# Design review: a minibinder for a Rhodanobacteraceae lysozyme inhibitor domain

The starting design was a 71-residue minibinder with three helices, modelled against strands and loops of a C-type lysozyme inhibitor domain-containing protein from Rhodanobacteraceae. All structures and effects on binding were computed, not measured.

Target sequence: MKPPRTLLIIPALLLAGCQTPAPGVTAKTFSYRCDDGRSVQASYPDADTAVLTLAGHAHRLHIARSADGARYVGDTWQWWTKGMHDASLAPLKPGETYASAPGVACHAP

Starting binder: QLYNFEGFSEETQMYLNRMLRSIRDLIGSEEDLEEAVRQARESLRQNPEDEEEVIEEFRERLRDMARRKQQ

Folding the sequences together gives this model.
Amino acid sequence: MKPPRTLLIIPALLLAGCQTPAPGVTAKTFSYRCDDGRSVQASYPDADTAVLTLAGHAHRLHIARSADGARYVGDTWQWWTKGMHDASLAPLKPGETYASAPGVACHAP
Amino acid sequence: QLYNFEGFSEETQMYLNRMLRSIRDLIGSEEDLEEAVRQARESLRQNPEDEEEVIEEFRERLRDMARRKQQ
């Protein structure tokens, strides 16, 4: 029962070796409909990033502090997810990293 | 760096890690975060068909932890 060491099977580099799929992996896209009628597609390529597509334009947002849910902030938008199905989309005024404008609720099935 | 949410669906594991990235600085204690994650895994193990309920419970626990640290 002395497992561990063996593990250094690192030789397996190979296999496929550093065949890490990192570059080939695409993040799933989630489709939201917002109370103001717009549609938002969101994807999360890593734990610190959200990419929102609004009216055909992609916006990259970065994780920000929040006591609830996951909040993302970019240059012009705040995206705040709470649970797997609900989010708020709010515009950011120049220089804001926390939206002062009220957000609109968005829902994904 | 990702926290271990073994047992949850892959999509949920990704969401929970995103949520932790937002709240971790407000809690400030890596040990408390790891304990909360362990508690979530245990709750799921006890109620494997109620993943969404476990997620909500975890959100509430994190909010309470963050509120206490701000006192």
């Amino acid at each position: 029962m002395k497992p561990p060491r063996t593990l250094l099977i690192i030789p397996a580099l190979l296999l496929a070796g550093c065949q890490t799929p990192a570059p080939g992996v695409t993040a799933k896209t989630f489709s939201y409909r917002c109370d103001d009628g717009r549609s938002v597609q969101a994807s999360y390529p890593d734990a610190d990033t959200a990419v929102l597509t609004l009216a055909g334009h992609a916006h990259r947002l970065h994780i920000a502090r929040s006591a609830d849910g996951a909040r993302y902030v970019g240059d012009t938008w705040q995206w705040w997810t709470k649970g797997m199905h609900d989010a708020s989309l709010a515009p950011l005024k120049p220089g804001e990293t926390y939206a002062s404008a009220p957000g609109v609720a968005c829902h994904a099935p | 760096q990702l926290y271990n949410f073994e047992g949850f669906s892959e999509e949920t594991q990704m969401y929970l890690n995103r949520m932790l990235r937002s709240i971790r600085d407000l809690i400030g204690s890596e040990e408390d975060l790891e304990e909360a994650v362990r508690q979530a895994r245990e709750s799921l193990r006890q109620n494997p068909e109620d993943e969404e309920e476990v997620i909500e419970e975890f959100r509430e626990r994190l909010r309470d932890m963050a509120r206490r640290k701000q006192q």

Helix 1 supplied most of the interface. Its Glu11 and Arg21 formed salt bridges with target Lys28 and Asp48, respectively, while its Tyr15 and Arg18 hydrogen-bonded to the target's Gly83 backbone and Tyr72. Further along, binder Met19, Ser22, Ile23 and Leu26 lay against the target segment from Ile63 to Arg71. From helix 3, Arg59 and Arg63 reached target Asp68.

Each variant was made from and compared with the working design, the best one up to that point.

## 1. Arginine 21 to proline

Changing binder arginine 21 to proline gave a large predicted loss. Arg21 had paired with target Asp48 and rested against Ala47 and Ile63, whereas the variant could not be placed reliably on the target. Proline removes the charge and lacks a backbone amide hydrogen, so it may also have distorted helix 1.

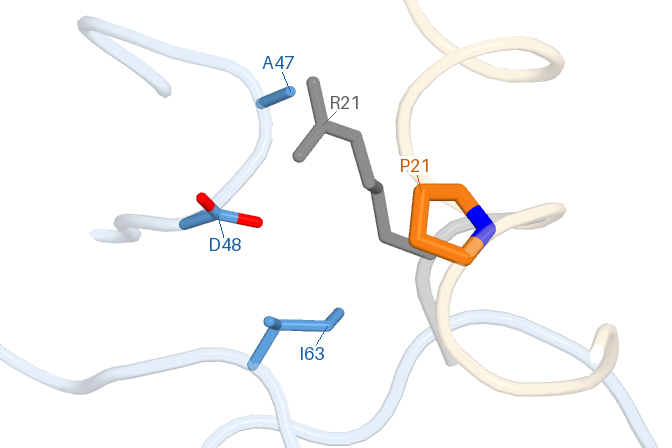
Arginine 21 to proline, with the old side chain in gray, the new one in orange, and target Ala47, Asp48 and Ile63 in blue. Each close-up shows one of several predicted models, with close polar atoms joined by dashes; some don't hold up in repeat predictions, and the text doesn't count them.

## 2. Isoleucine 55 to alanine

The substitution of isoleucine 55 to alanine, in helix 3, ranked better and became the working design. Ile55 had only grazed target Met84, and alanine made no lasting contact. Elsewhere, binder Thr12 now met target Met84, and binder Glu52 met target His85. Removing bulk may have let these neighbors settle closer.

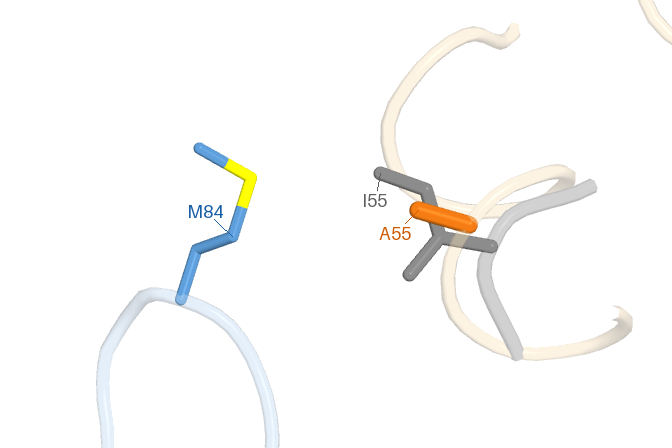
Isoleucine 55 to alanine, shown with target Met84.

## 3. Arginine 18 to phenylalanine

With arginine 18 changed to phenylalanine in helix 1, the modelled interaction became much weaker. The ring kept contact with target Tyr44 and Ala47 and lay against Tyr72, but the hydrogen bond to Tyr72 disappeared. Binder Met14 gained contact with target Tyr44, while binder Ser22 lost target Ile63. Aromatic packing apparently could not replace arginine's polar end.

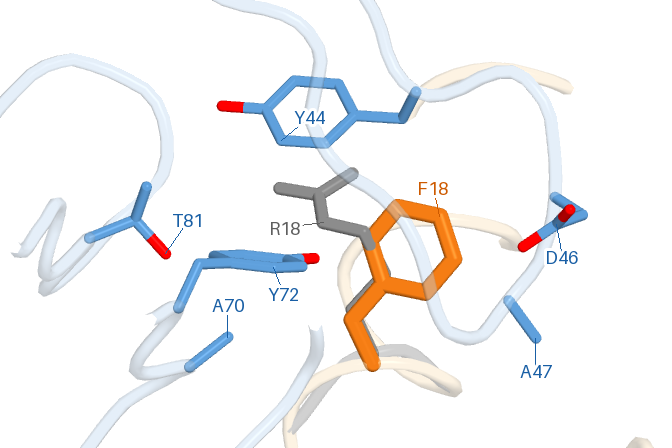
Arginine 18 to phenylalanine, with target residues including Tyr44, Ala47 and Tyr72.

## 4. Arginine 18 to isoleucine

The variant taking binder arginine 18 to isoleucine ranked far worse. Isoleucine touched target Tyr44, Ala70 and Tyr72, but gave up Ala47 and the Tyr72 hydrogen bond. Binder Met14 picked up target Phe30 and Tyr44, and a salt bridge between binder Asp25 and target Arg65 was lost. Again, nonpolar contact seemed a poor exchange for a charged hydrogen-bond donor.

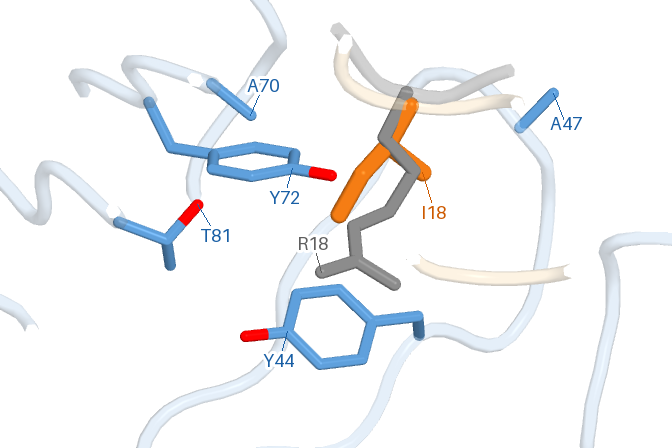
Arginine 18 to isoleucine, among target Tyr44, Ala47, Ala70, Tyr72 and Thr81.

## 5. Aspartate 32 to leucine

A predicted gain came from changing aspartate 32 to leucine in helix 2, and the substitution was carried forward. Neither side chain steadily engaged the target. Binder Arg18 acquired a hydrogen bond to target Thr81, and binder Met14 and Ser22 reached target Ala47 and Ala70, respectively, although binder Asp25 lost its bridge to target Arg65. Leucine suits helices better than aspartate, so the benefit may have come through the binder's fold.

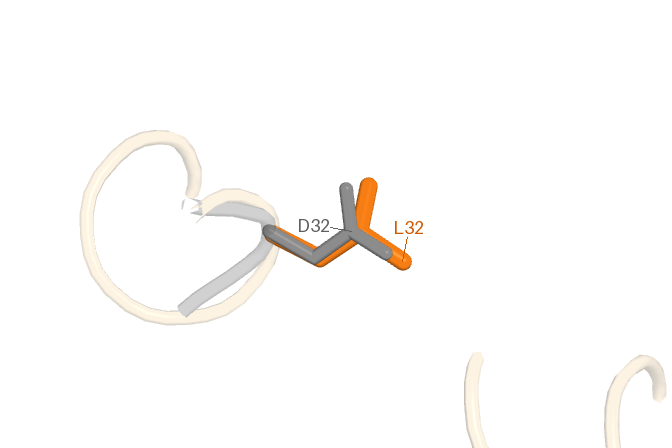
Aspartate 32 to leucine, with no target residue near enough to draw.

## 6. Leucine 26 to phenylalanine, glutamate 56 to proline, arginine 59 to leucine

Together, leucine 26 to phenylalanine, glutamate 56 to proline and arginine 59 to leucine were predicted to be very damaging. No dependable binding arrangement emerged. Previously, binder Leu26 had covered target Arg65 through Ala67, binder Glu56 had brushed target Gly83, and binder Arg59 had paired with target Asp68. A proline within helix 3, a lost charge and a bulkier ring were all plausible causes that this variant could not separate.

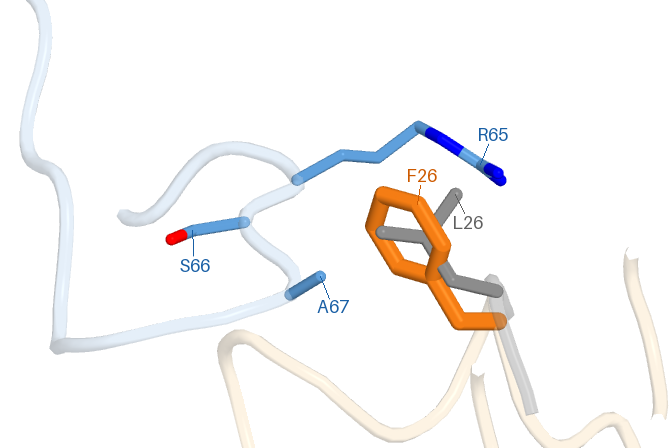
Leucine 26 to phenylalanine, beside target Arg65, Ser66 and Ala67.

## 7. Isoleucine 23 to alanine

Shortening isoleucine 23 to alanine in helix 1 was predicted to be tolerated, and the working design stayed as it was. Isoleucine had leaned on target Ala67, whereas alanine only skimmed target Ser66. The similar ranking suggested that the larger side chain's contact contributed little.

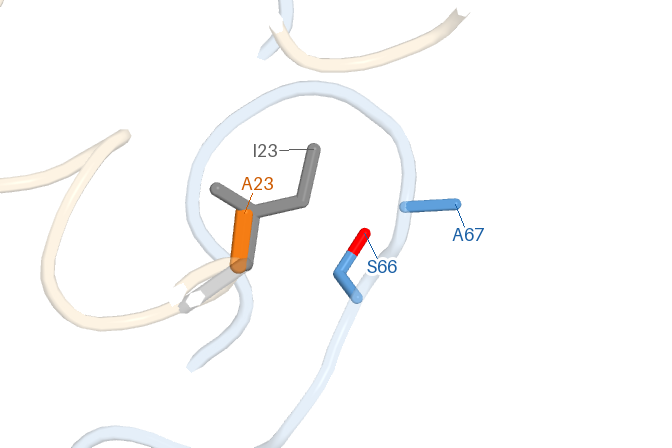
Isoleucine 23 to alanine, next to target Ser66 and Ala67.

## 8. Isoleucine 23 to serine, alanine 55 to aspartate, glutamine 70 to serine

Combining isoleucine 23 to serine, alanine 55 to aspartate and glutamine 70 to serine produced a large predicted loss. Binder position 23 exchanged its contact with target Ala67 for a hydrogen bond between its backbone and that of target Ser66. In helix 3, Asp55 came into faint contact with target Gly83, and position 70 remained unengaged.

The contacts that had arrived with binder Leu32 disappeared, though binder Ser22 now pressed against target Ser66. Polar groups at the formerly nonpolar positions 23 and 55 may have disturbed helix packing, but neither was tested alone.

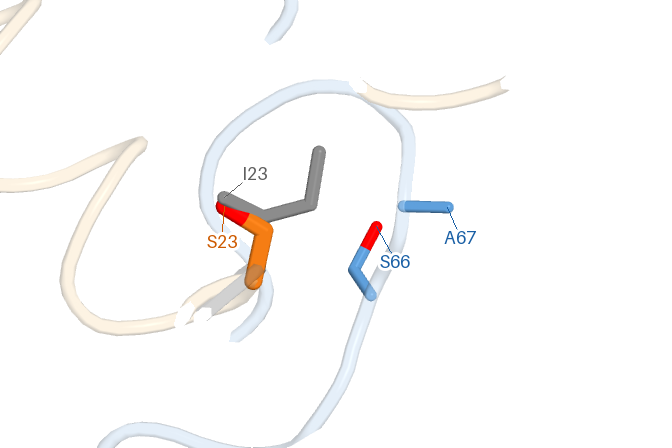
Isoleucine 23 to serine, with target Ser66 and Ala67.

## 9. Isoleucine 23 to alanine, glutamate 34 to glutamine, aspartate 64 to glutamate

The modelled interaction grew stronger with isoleucine 23 to alanine, glutamate 34 to glutamine and aspartate 64 to glutamate, and all three entered the working design. Binder Ala23 again traded target Ala67 for a light touch on Ser66. Positions 34 and 64, in helices 2 and 3, had no persistent target contact before or after, so the contacts did not explain the gain. Since Ala23 alone had been neutral, the other substitutions or the combination probably mattered.

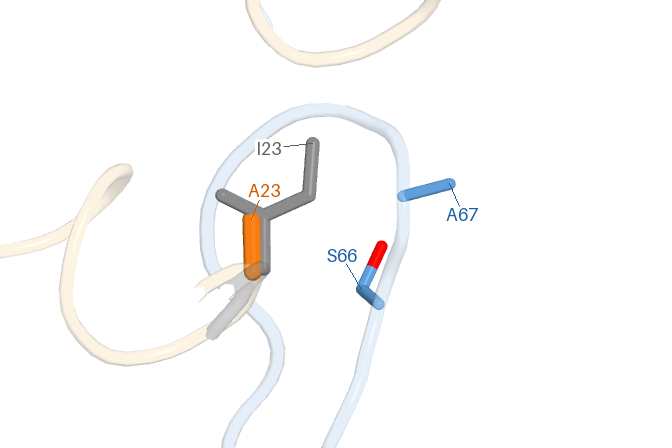
Isoleucine 23 to alanine, seen against target Ser66 and Ala67.

## 10. Leucine 44 to glutamine, glutamate 49 to aspartate, arginine 61 to isoleucine

Leucine 44 to glutamine, glutamate 49 to aspartate and arginine 61 to isoleucine left the ranking about level and were not kept. These binder positions, in helix 2, the following loop and helix 3, held no regular target contact in either form. Binder Arg21 gained target Ile63, binder Thr12 lost target Met84, and binder Ser22 exchanged target Ala70 and a hydrogen bond to Ser66 for packing against Ser66. These shifts may have offset one another.

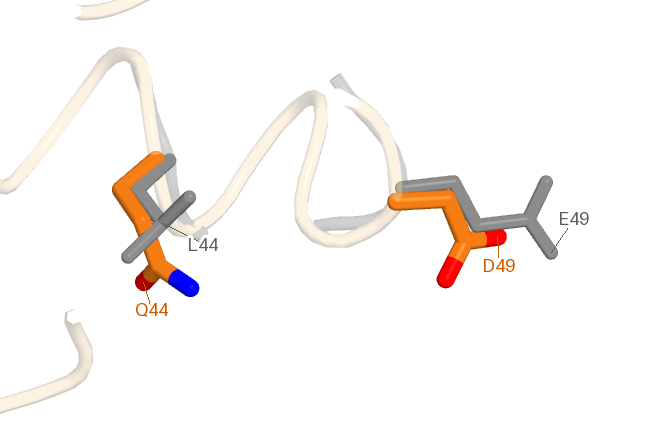
Leucine 44 to glutamine and glutamate 49 to aspartate, with the old binder overlaid on the new pose and no target residue close enough to draw.

## 11. Arginine 59 to lysine

Changing arginine 59 to lysine in helix 3 made little predicted difference, so arginine stayed. Arg59 had formed a salt bridge with target Asp68 and lain against Lys82. Lysine preserved the bridge, contacted target Gly69 and hydrogen-bonded to the target's Lys82 backbone, although binder Arg63 lost its own bridge to Asp68. Either long, positive side chain appeared to suit this acidic spot.

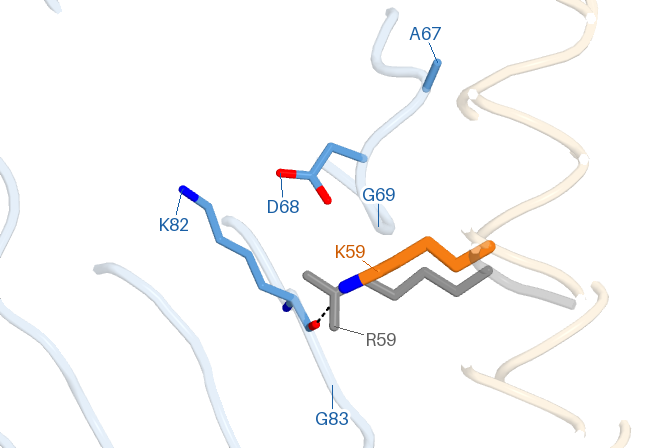
Arginine 59 to lysine, with target residues including Asp68, Gly69 and Lys82.

## 12. Leucine 26 to histidine

Leucine 26 to histidine, in helix 1, was predicted to be strongly damaging. Leucine had spread across target Arg65, Ser66 and Ala67. Histidine hydrogen-bonded to Arg65 but retained packing only against Ala67. The new bond apparently did not compensate for the lost nonpolar fit along this loop.

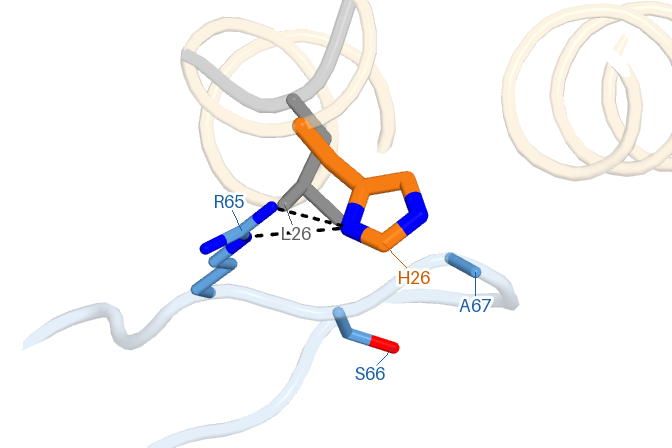
Leucine 26 to histidine, alongside target Arg65, Ser66 and Ala67.

## 13. Glutamate 10 to aspartate

The variant with glutamate 10 changed to aspartate ranked about the same and was not adopted. Neither residue at this helix 1 position had a stable partner on the target. That probably explained why a shorter side chain of the same charge made so little difference.

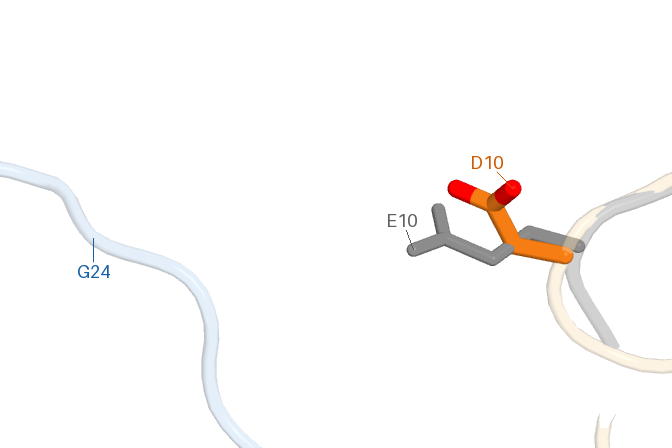
Glutamate 10 to aspartate, shown with target Gly24.

## 14. Phenylalanine 8 to tyrosine, serine 22 to glycine, arginine 59 to alanine

With phenylalanine 8 to tyrosine, serine 22 to glycine and arginine 59 to alanine, the design ranked worse. Binder position 8, in a loop, stayed out of steady contact. Binder Gly22 kept the main-chain hydrogen bond with target Ser66, but lost serine's other bonds to the target backbone at Ala64, Ser66 and Arg71, and its fit against Ile63 and Ala70. Binder Ala59 no longer held target Asp68 or Lys82. Either set of losses could have contributed.

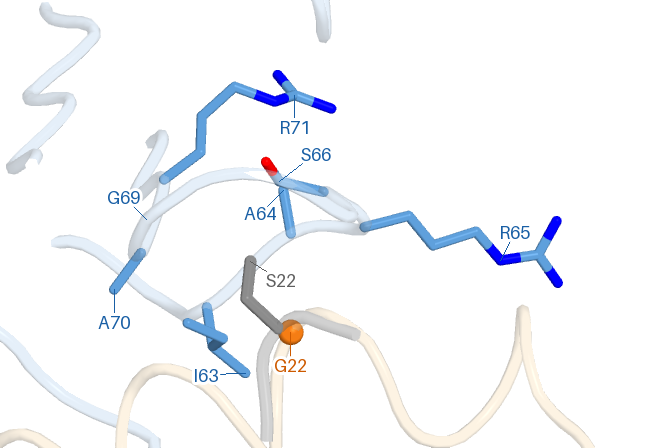
Serine 22 to glycine, with target residues including Ile63, Ala64, Ser66, Ala70 and Arg71.

## 15. Arginine 59 to leucine

On its own, binder arginine 59 to leucine caused a large predicted loss. Leucine kept neither the salt bridge to target Asp68 nor the contact with target Lys82. Helix 1 contacts also shifted: among other changes, its Thr12 and Met14 lost target Met84 and Ala47, while its Met19 gained target Ala70. The contrast with lysine pointed to a need for charge and reach.

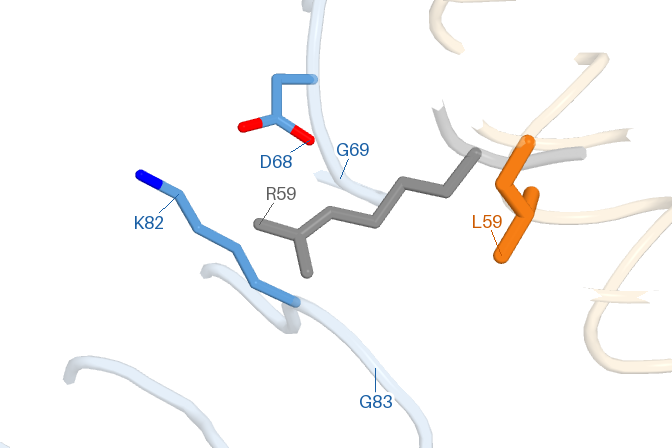
Arginine 59 to leucine, near target Asp68, Gly69, Lys82 and Gly83.

## 16. Arginine 59 to tyrosine

The modelled interaction weakened greatly on changing binder arginine 59 to tyrosine. Tyrosine lay against target Asp68, Gly69, Lys82 and Gly83, and replaced the Asp68 salt bridge with a hydrogen bond. Meanwhile, binder Glu11 lost target Lys28 and Met84, and binder Tyr15 lost its bond to target Gly83. The neutral ring seemed unable to stand in for a charge, and its bulk may have displaced helix 1.

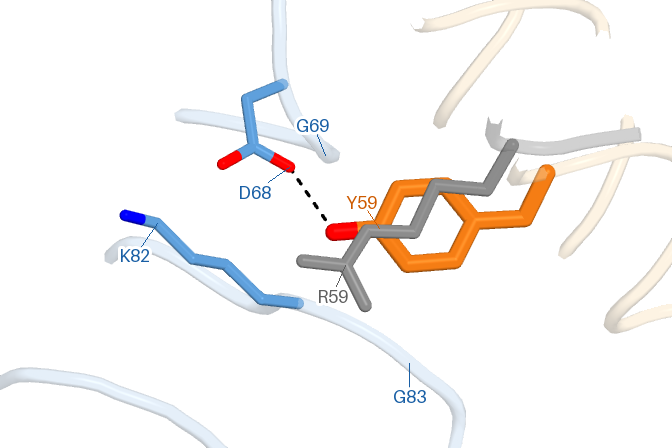
Arginine 59 to tyrosine, facing target Asp68, Gly69, Lys82 and Gly83.

## 17. Arginine 18 to tyrosine

Binder arginine 18 to tyrosine ranked far worse. Arginine had nestled among target Tyr44, Ala47, Ala70, Tyr72 and Thr81, hydrogen-bonding to Tyr72 and Thr81. Tyrosine retained only Tyr44, and binder Met14 shifted from target Asp46 and Ala47 to Tyr44. Despite its hydroxyl, the rigid ring apparently could not reproduce arginine's bonding geometry.

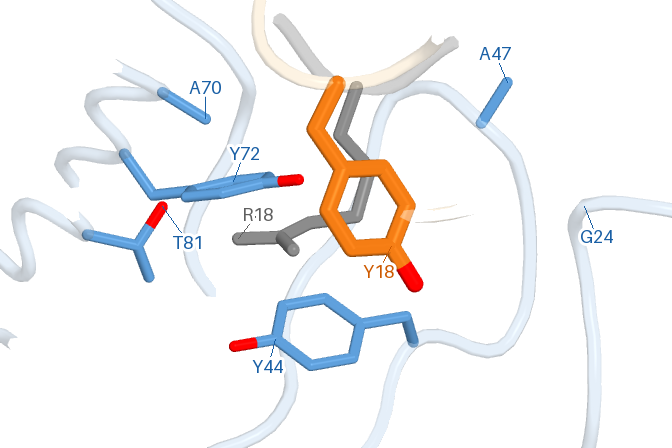
Arginine 18 to tyrosine, with target residues including Tyr44, Ala47, Ala70, Tyr72 and Thr81.

## The final design and what the target wants

The best design was variant 9, which ranked far better than the start and had a confidently predicted interface. It carried isoleucine 23 to alanine, aspartate 32 to leucine, glutamate 34 to glutamine, isoleucine 55 to alanine and aspartate 64 to glutamate.

Final binder: QLYNFEGFSEETQMYLNRMLRSARDLIGSEELLQEAVRQARESLRQNPEDEEEVAEEFRERLREMARRKQQ

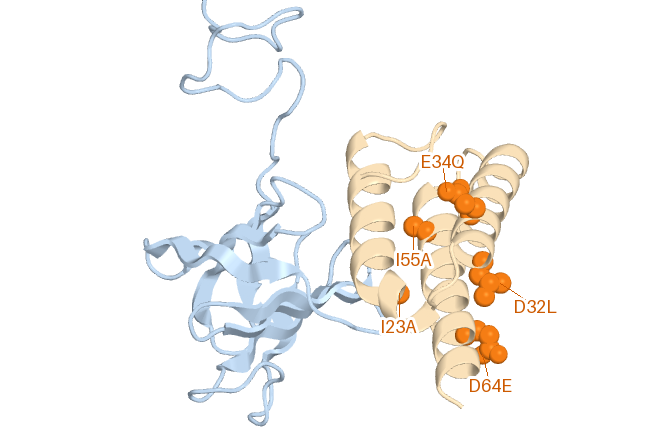
The whole final complex, with the target in pale blue, the binder in pale orange and side chains that differ from the start as orange spheres.

The predictions favored keeping the main contact residues and making substitutions around or away from them. On the binder, the clearest preferences were arginine at 18 for hydrogen bonds to target Tyr72 and Thr81, nonpolar leucine at 26 against target Arg65 through Ala67, and arginine or lysine at 59 opposite target Asp68.

Binder Ser22, with its small hydroxyl beside the target backbone, and binder Arg21, paired with target Asp48, also looked worth keeping. The evidence was thinner, since the former was changed only in combination and the latter only to proline. Binder Glu11, Tyr15, Asp25, Glu52 and Arg63 made further polar contacts in the final model but were never varied.

The predictions disfavored aromatic or branched nonpolar residues at binder position 18, histidine at 26 and uncharged residues at 59, as well as the variants with proline in an interface helix. New contacts did not rescue variants that gave up the hydrogen bonds at 18 or the salt bridge at 59.